# A nanobody on the helices of a prophage protein

The surface in question is a largely helical face of a prophage protein from Enterobacteriaceae, where hydrocarbon side chains lie among charged and polar ones. The binder is a nanobody with three recognition loops, CDR1 to CDR3, and residues are numbered sequentially along each chain rather than by an antibody convention.

Target sequence: MSQEITLQQAAERAHQIEVICALAEDYPGMMTDSESGAIIGLLKRLSGEVCVFLSDEQERRTLISNEKKCGGVHHVQ

Starting nanobody: QVQLQESGGGLVQPGGSLRLSCAASGDVGSIVLEGWYRQSPGKQRELVATILFNGITKHVYSVKGRFTISRENAKNAWYLQMNSLKPEDTGVYYCHALSSSVEDSWGQGTQVTVSS

Predicted structure:
């Protein structure tokens, strides 16, 4: 998925992951295999968006740092 | 796509009660997480309570024991019963749905004001 999310959305995704984990931890009985699979799949998709966001942000910060070190002349829109 | 509509906000004295309602339409079968968020003046939007697709619920610390989230599957609706309201509960309350494809849907928000 190439969809870019905002910092606010990434923070919401992280909070959603935390909530789902807490709900699963507090589950009063045994989850079925189907329920466990659905929860794991959802967590995979949520964490994937957070990972992409963080990877993109790390790359952005590296590019900005390199521009400052090199005198930073860039095209202005 | 999922469309959400809130109702039930208003002005109430400390210690009072309100019941918020959220009605969902559209691709409601895709919803895996339903909830309520609020945004207090000068703060970021925060989770209040949520329901997972299998019916289990969670409330944040500040509202635990005072607020109760519930769902009515036949009407594709969920509710937030707010009791023992405090001035710090003042804010705009938003209903929220998360789809299985991790798409958010938000209501337009309903104002809750708790003041004497």
């Amino acid at each position: 998925m190439s969809q870019e999310i905002t910092l606010q959305q990434a923070a919401e995704r992280a909070h959603q992951i935390e909530v789902i984990c807490a709900l699963a931890e507090d589950y009063p009985g045994m989850m079925t295999d189907s329920e466990s699979g659905a929860i794991i799949g959802l967590l995979k998709r949520l964490s994937g968006e957070v990972c992409v966001f963080l990877s993109d942000e790390q790359e952005r910060r590296t590019l900005i740092s390199n521009e400052k070190k090199c005198g930073g002349v860039h095209h202005v829109q | 796509q999922v469309q959400l509509q809130e109702s039930g906000g208003g002005l109430v004295q400390p210690g009072g009660s309100l019941r918020l309602s959220c009605a969902a339409s559209g691709d409601v079968g895709s919803i895996v997480l339903e909830g309520w968020y609020r945004q207090s003046p000068g703060k970021q939007r925060e989770l209040v309570a949520t329901i997972l697709f299998n019916g289990i619920t969670k409330h944040v610390y500040s509202v635990k024991g005072r607020f109760t989230i519930s769902r009515e599957n036949a009407k594709n609706a969920w509710y937030l019963q707010m009791n023992s309201l405090k001035p710090e509960d003042t804010g705009v309350y938003y209903c929220h749905a998360l789809s299985s494809s991790v798409e958010d849907s938000w209501g337009q928000g309903t104002q809750v004001t708790v003041s004497s």

Every structure here, and every verdict on whether binding rises, falls or holds, comes from computation rather than measurement. Each mutant is made from the incumbent, the best design so far, and compared with it.

## The CDR3 and CDR2 loops

With threonine in place of the binder's Ser99, in CDR3, predicted binding is on par with that of the starting design. The swap keeps a hydroxyl and adds a methyl group. Neither design can be placed reliably on the target, so there are no contacts to compare, and the serine stays.

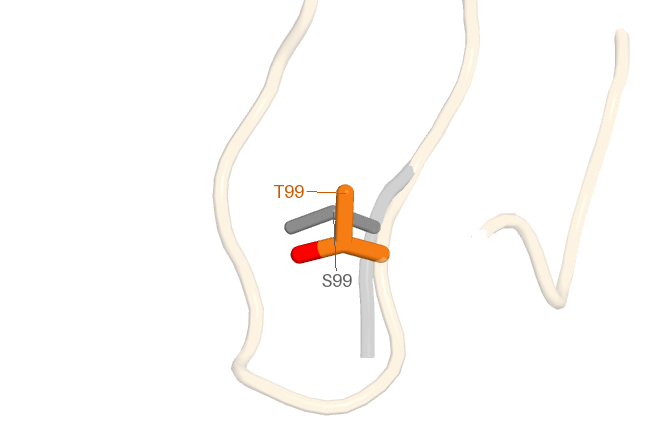
Threonine in place of Ser99, with no target residue near enough to draw; in the close-ups, old side chains are gray, new ones orange and target residues blue. The close-ups each come from a single predicted structure, whose polar contacts are dashed; a bond that most other predictions lack is treated as absent in the text.

Arginine in place of the binder's Leu98, also in CDR3, is expected to lower affinity. A hydrophobic side chain becomes long and positively charged, but the binding geometry remains too uncertain to show what it meets.

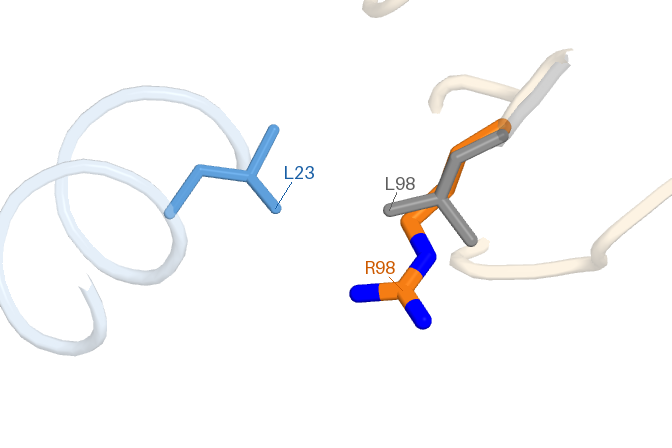
Arginine in place of Leu98 with target Leu23, the old binder superposed on the new pose.

The mutant with aspartate in place of Leu52, in CDR2, should bind less avidly than the incumbent. Its position on the target is again unsettled. A carboxylate is costly to strip of water, which could matter if this residue faces a nonpolar surface.

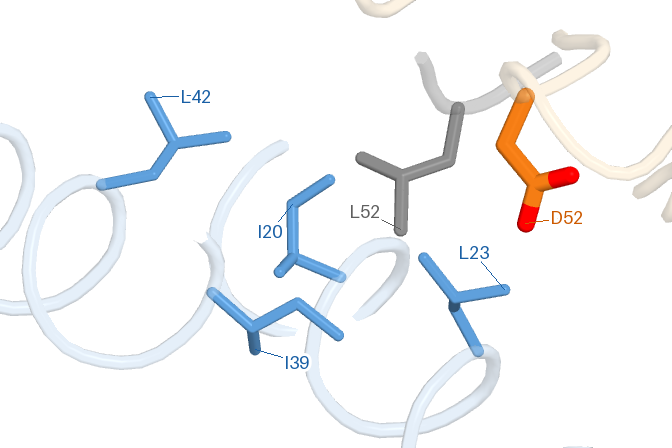
Aspartate in place of Leu52, with target Ile20, Leu23, Ile39 and Leu42.

With valine in place of Leu98 and threonine in place of Ser100, modelled binding is tentatively reduced. Both swaps branch a CDR3 side chain close to the backbone, and valine also shortens the reach. No dependable arrangement emerges, and neither swap can be blamed individually. The starting design remains the incumbent.

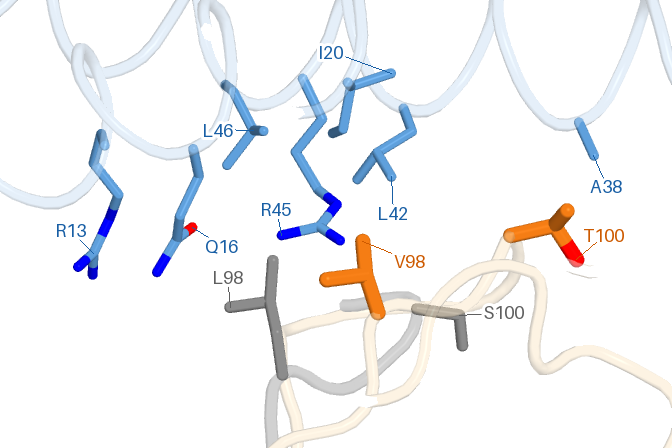
Valine in place of Leu98 and threonine in place of Ser100, with target Arg13, Gln16, Ile20, Ala38, Leu42, Arg45 and Leu46.

## Where CDR1 and CDR2 meet the target

Phenylalanine in place of Leu33, together with leucine in place of Phe53, seems to favor complex formation in the prediction. A defined binding mode now appears. In CDR1, Phe33 rests against the target's Val19 and Ile20, while in CDR2, Leu53 lies against its Tyr27, Glu35 and Ile39. These mostly nonpolar surfaces plausibly suit hydrocarbon side chains, although the credit belongs to the pair. Both swaps are carried forward.

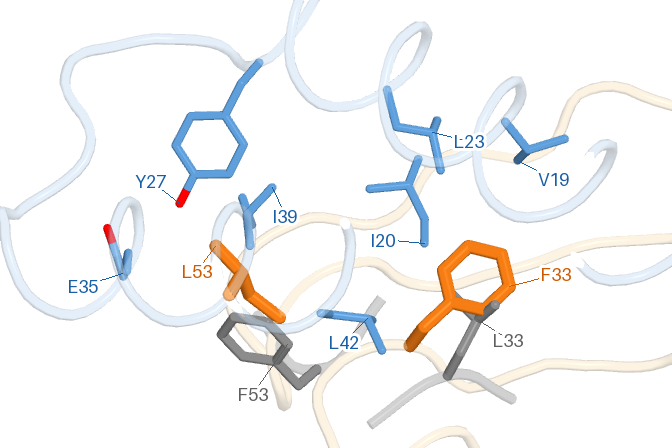
Phenylalanine in place of Leu33 and leucine in place of Phe53, with target Val19, Ile20, Leu23, Tyr27, Glu35, Ile39 and Leu42.

With glutamate in place of Thr57, in CDR2, computed binding is better than the incumbent's. The threonine leans on the target's Tyr27, whereas the glutamate has no lasting partner there, so the contacts do not explain the gain. This mutant becomes the incumbent.

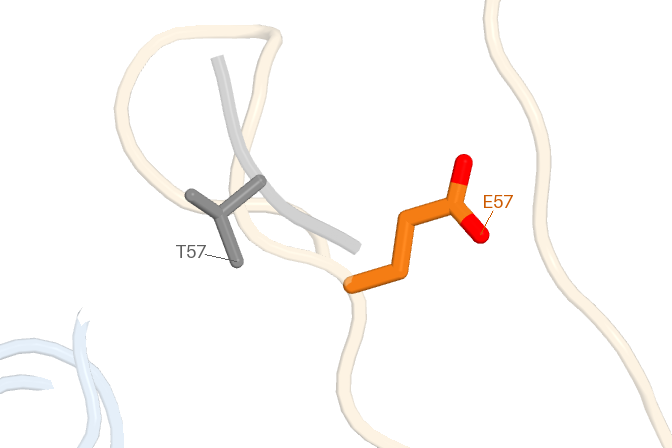
Glutamate in place of Thr57, the old binder superposed on the new pose, with no target residue near enough to draw.

## The edges of the footprint

Glutamate in place of Ser100, in CDR3, is expected to leave affinity intact. Either residue hydrogen-bonds through its backbone to the target's Arg45, and glutamate also reaches the target's Ala38. A backbone bond needs no particular side chain, which may explain the tolerance. Serine is retained.

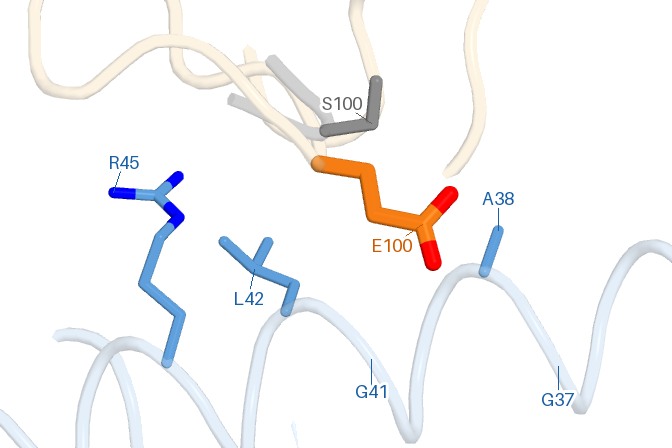
Glutamate in place of Ser100, with target Gly37, Ala38, Gly41, Leu42 and Arg45.

The mutant with leucine in place of Ile56, in CDR2, should bind about as avidly as the incumbent. Isoleucine only grazes the target's Tyr27, and its isomer makes no persistent contact, so little appears to be at stake. Elsewhere, the binder's Val102 settles against target Arg45 and Glu49 without evident net benefit. The swap is not kept.

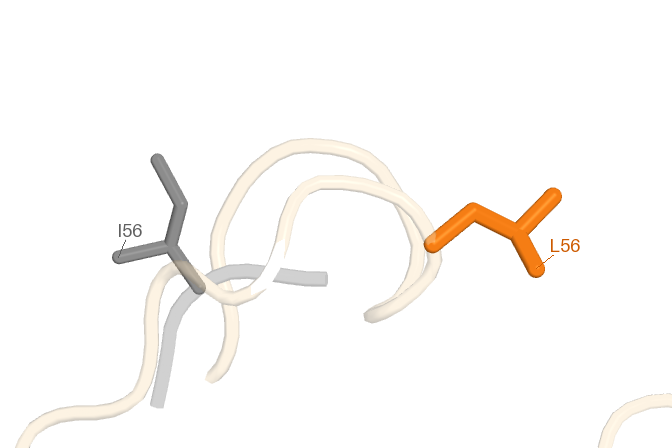
Leucine in place of Ile56, the old binder superposed on the new pose, with no target residue near enough to draw.

With asparagine in place of Ser99, predicted binding is tentatively unchanged. The serine's backbone hydrogen bond to target Arg45 gives way to a glancing contact with target Leu42. The binder's Leu98 loses its hold on target Gln16, Leu42 and Leu46, while its Val102 gains Arg13, Arg45 and Leu46. CDR3 apparently trades one set of contacts for a comparable one, and the incumbent stands.

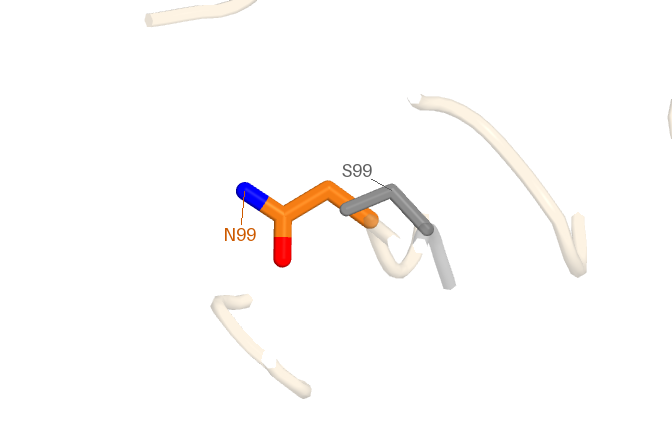
Asparagine in place of Ser99, with no target residue near enough to draw.

Phenylalanine in place of Ile56 seems to leave modelled complex formation unaffected. The light touch on target Tyr27 disappears, and the ring finds no steady partner. Like the leucine result, this suggests a peripheral position, and isoleucine stays.

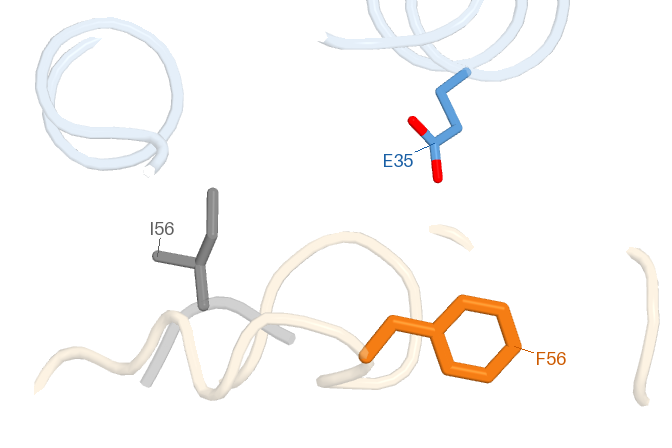
Phenylalanine in place of Ile56 with target Glu35, the old binder superposed on the new pose.

## The far end of CDR3

With glutamate in place of the binder's Asp104, predicted binding is worse than the incumbent's. Both acids form a salt bridge with target Arg13, but the longer one also approaches the like charge of target Glu12, and the binder's Glu57 now nears target Glu35. The binder's Leu47, Leu52 and Leu53 lose contact with target Val19, Ile39 and Glu35, respectively. Fresh contacts, from binder Asn54 to target Ile39 and binder Val102 to target Arg45, apparently cannot offset the repulsion and lost packing.

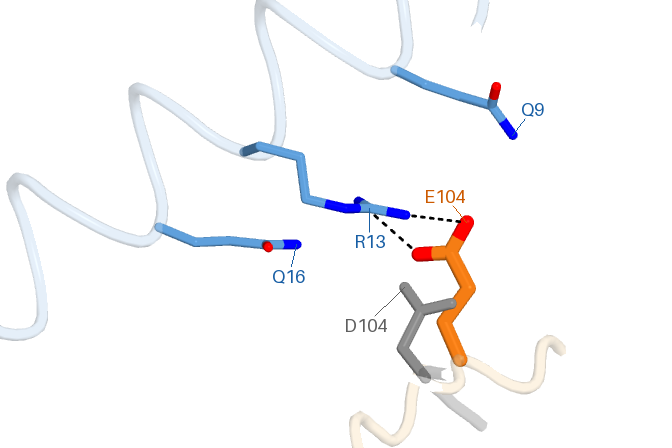
Glutamate in place of Asp104, with target Gln9, Arg13 and Gln16.

Arginine in place of Asp104 is expected to lower affinity sharply. The mutant can no longer be positioned on the target with confidence. Charge reversal probably turns the attraction to target Arg13 into repulsion. Taken together, the two swaps suggest that both charge and length matter here, and aspartate remains.

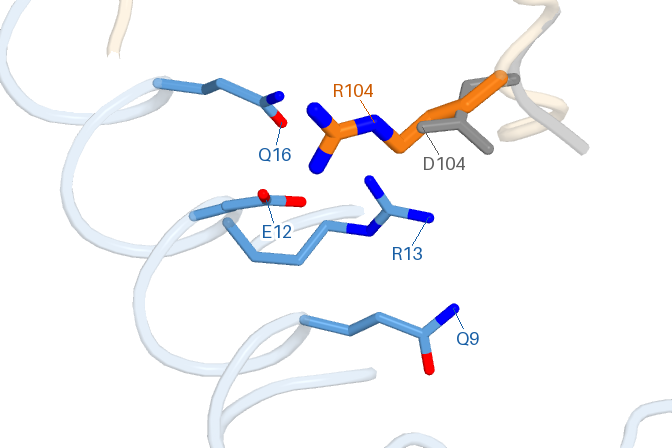
Arginine in place of Asp104, superposed on the earlier design's pose, with target Gln9, Glu12, Arg13 and Gln16.

The mutant with alanine in place of Val102 should bind more avidly than the incumbent. Valine merely brushes target Arg45, whereas alanine nestles against both Arg45 and Leu46. The binder's Ile56 also gains contact with target Pro28. The smaller side chain may let the loop sit closer, and the swap is carried forward.

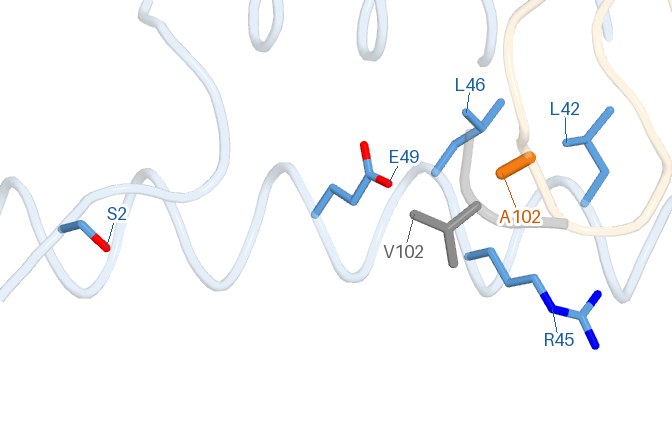
Alanine in place of Val102, with target Ser2, Leu42, Arg45, Leu46 and Glu49.

## Around the target's Val19, Leu23 and Ile39

With valine in place of Phe33 and methionine in place of Lys58, computed binding is tentatively reduced. The phenyl ring spans target Val19 and Ile20, but valine reaches only Ile20. In CDR2, lysine lies against target Leu23, while methionine has no steady contact. The binder's Leu52 also parts from target Ile20, although its Ala102 gains a backbone hydrogen bond to target Arg13. Thinner hydrophobic packing is a likely cause, but the swaps cannot be separated, and neither is kept.

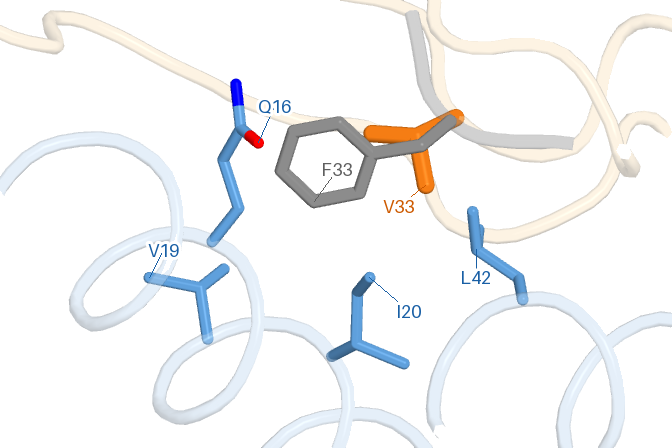
Valine in place of Phe33, with target Gln16, Val19, Ile20 and Leu42.

Alanine in place of Thr50, in CDR2, seems to favor the predicted complex. Threonine skims target Val19 and Leu23, and alanine skims only Leu23. The larger change is nearby: the binder's Lys58 leaves target Leu23, and its His59 moves against Leu23 and Asp26, hydrogen-bonding to the Leu23 backbone. Trimming residue 50 may permit this closer fit. The mutant becomes the incumbent.

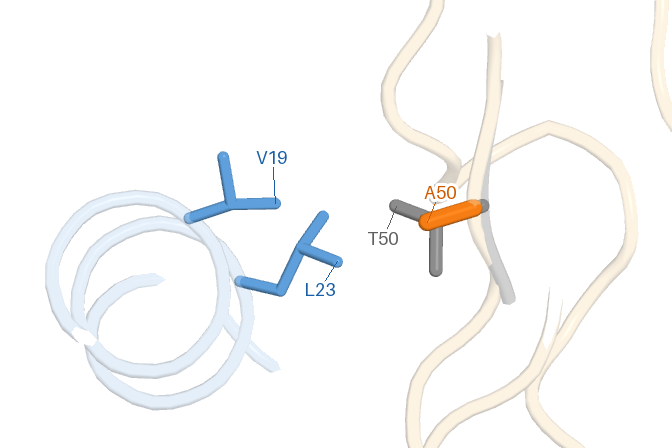
Alanine in place of Thr50, with target Val19 and Leu23.

With phenylalanine in place of Leu53 and alanine in place of Ser100, predicted binding is on par with the incumbent's. The restored ring keeps target Tyr27, Glu35 and Ile39 but exchanges Met31 for Ala38. Ala100 retains the backbone bond to target Arg45, touches Ala38 and adds a hydrogen bond between its backbone and that of Leu42. The binder's Leu52 loses target Ile20. Gains and losses may cancel, and neither swap is adopted.

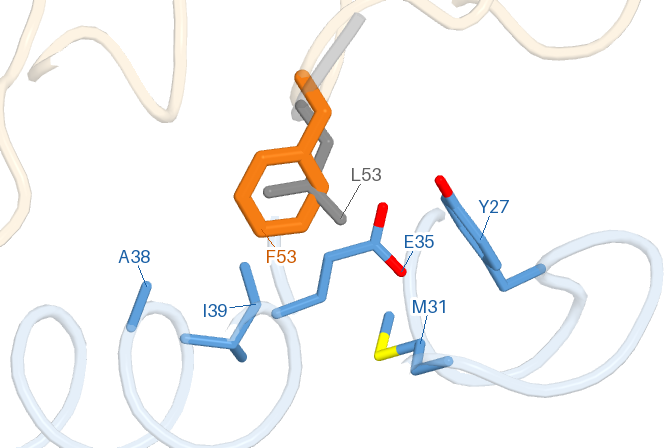
Phenylalanine in place of Leu53, with target Tyr27, Met31, Glu35, Ala38 and Ile39.

## The whole interface

The best design overall carries Phe33, Ala50, Leu53, Glu57 and Ala102. It is predicted to bind far better than the starting nanobody, through a confidently modelled interface.

Final nanobody: QVQLQESGGGLVQPGGSLRLSCAASGDVGSIVFEGWYRQSPGKQRELVAAILLNGIEKHVYSVKGRFTISRENAKNAWYLQMNSLKPEDTGVYYCHALSSSAEDSWGQGTQVTVSS

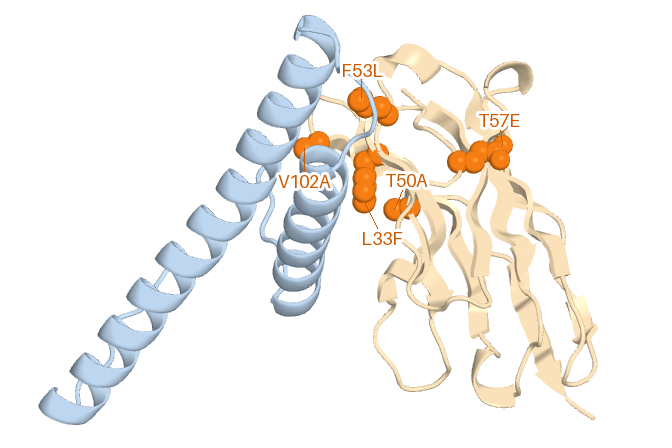
The final complex, with the target pale blue, the binder pale orange and side chains that differ from the start as orange spheres.

The predictions favor a hydrophobic center. The binder's Phe33 covers target Gln16, Val19 and Ile20, its Leu52 covers Ile20, Leu23, Ala24 and Ile39, and its Leu98 covers Gln16, Leu42 and Leu46. Position 53 takes leucine against target Tyr27, Met31, Glu35 and Ile39, though phenylalanine is tolerated there when paired with Ala100. The untested framework adds Leu47 and Tyr61 against target Val19.

Polar contacts surround this center. Binder Asp104 pairs with target Arg13, and the framework's Arg45 with target Glu12. Binder Tyr37 hydrogen-bonds to target Gln16, His59 to the backbone of target Leu23, and the Ser100 backbone to target Arg45. Small side chains are favored at binder positions 50 and 102, as is glutamate at 57 for reasons that remain unclear, while 56, 99 and 100 allow some latitude.

The predictions argue against a longer acid at binder position 104 and, most strongly, a positive charge there. They also disfavor aspartate at 52, arginine at 98 and, on the weaker evidence of paired swaps, shrinking Phe33 or Leu98 to valine.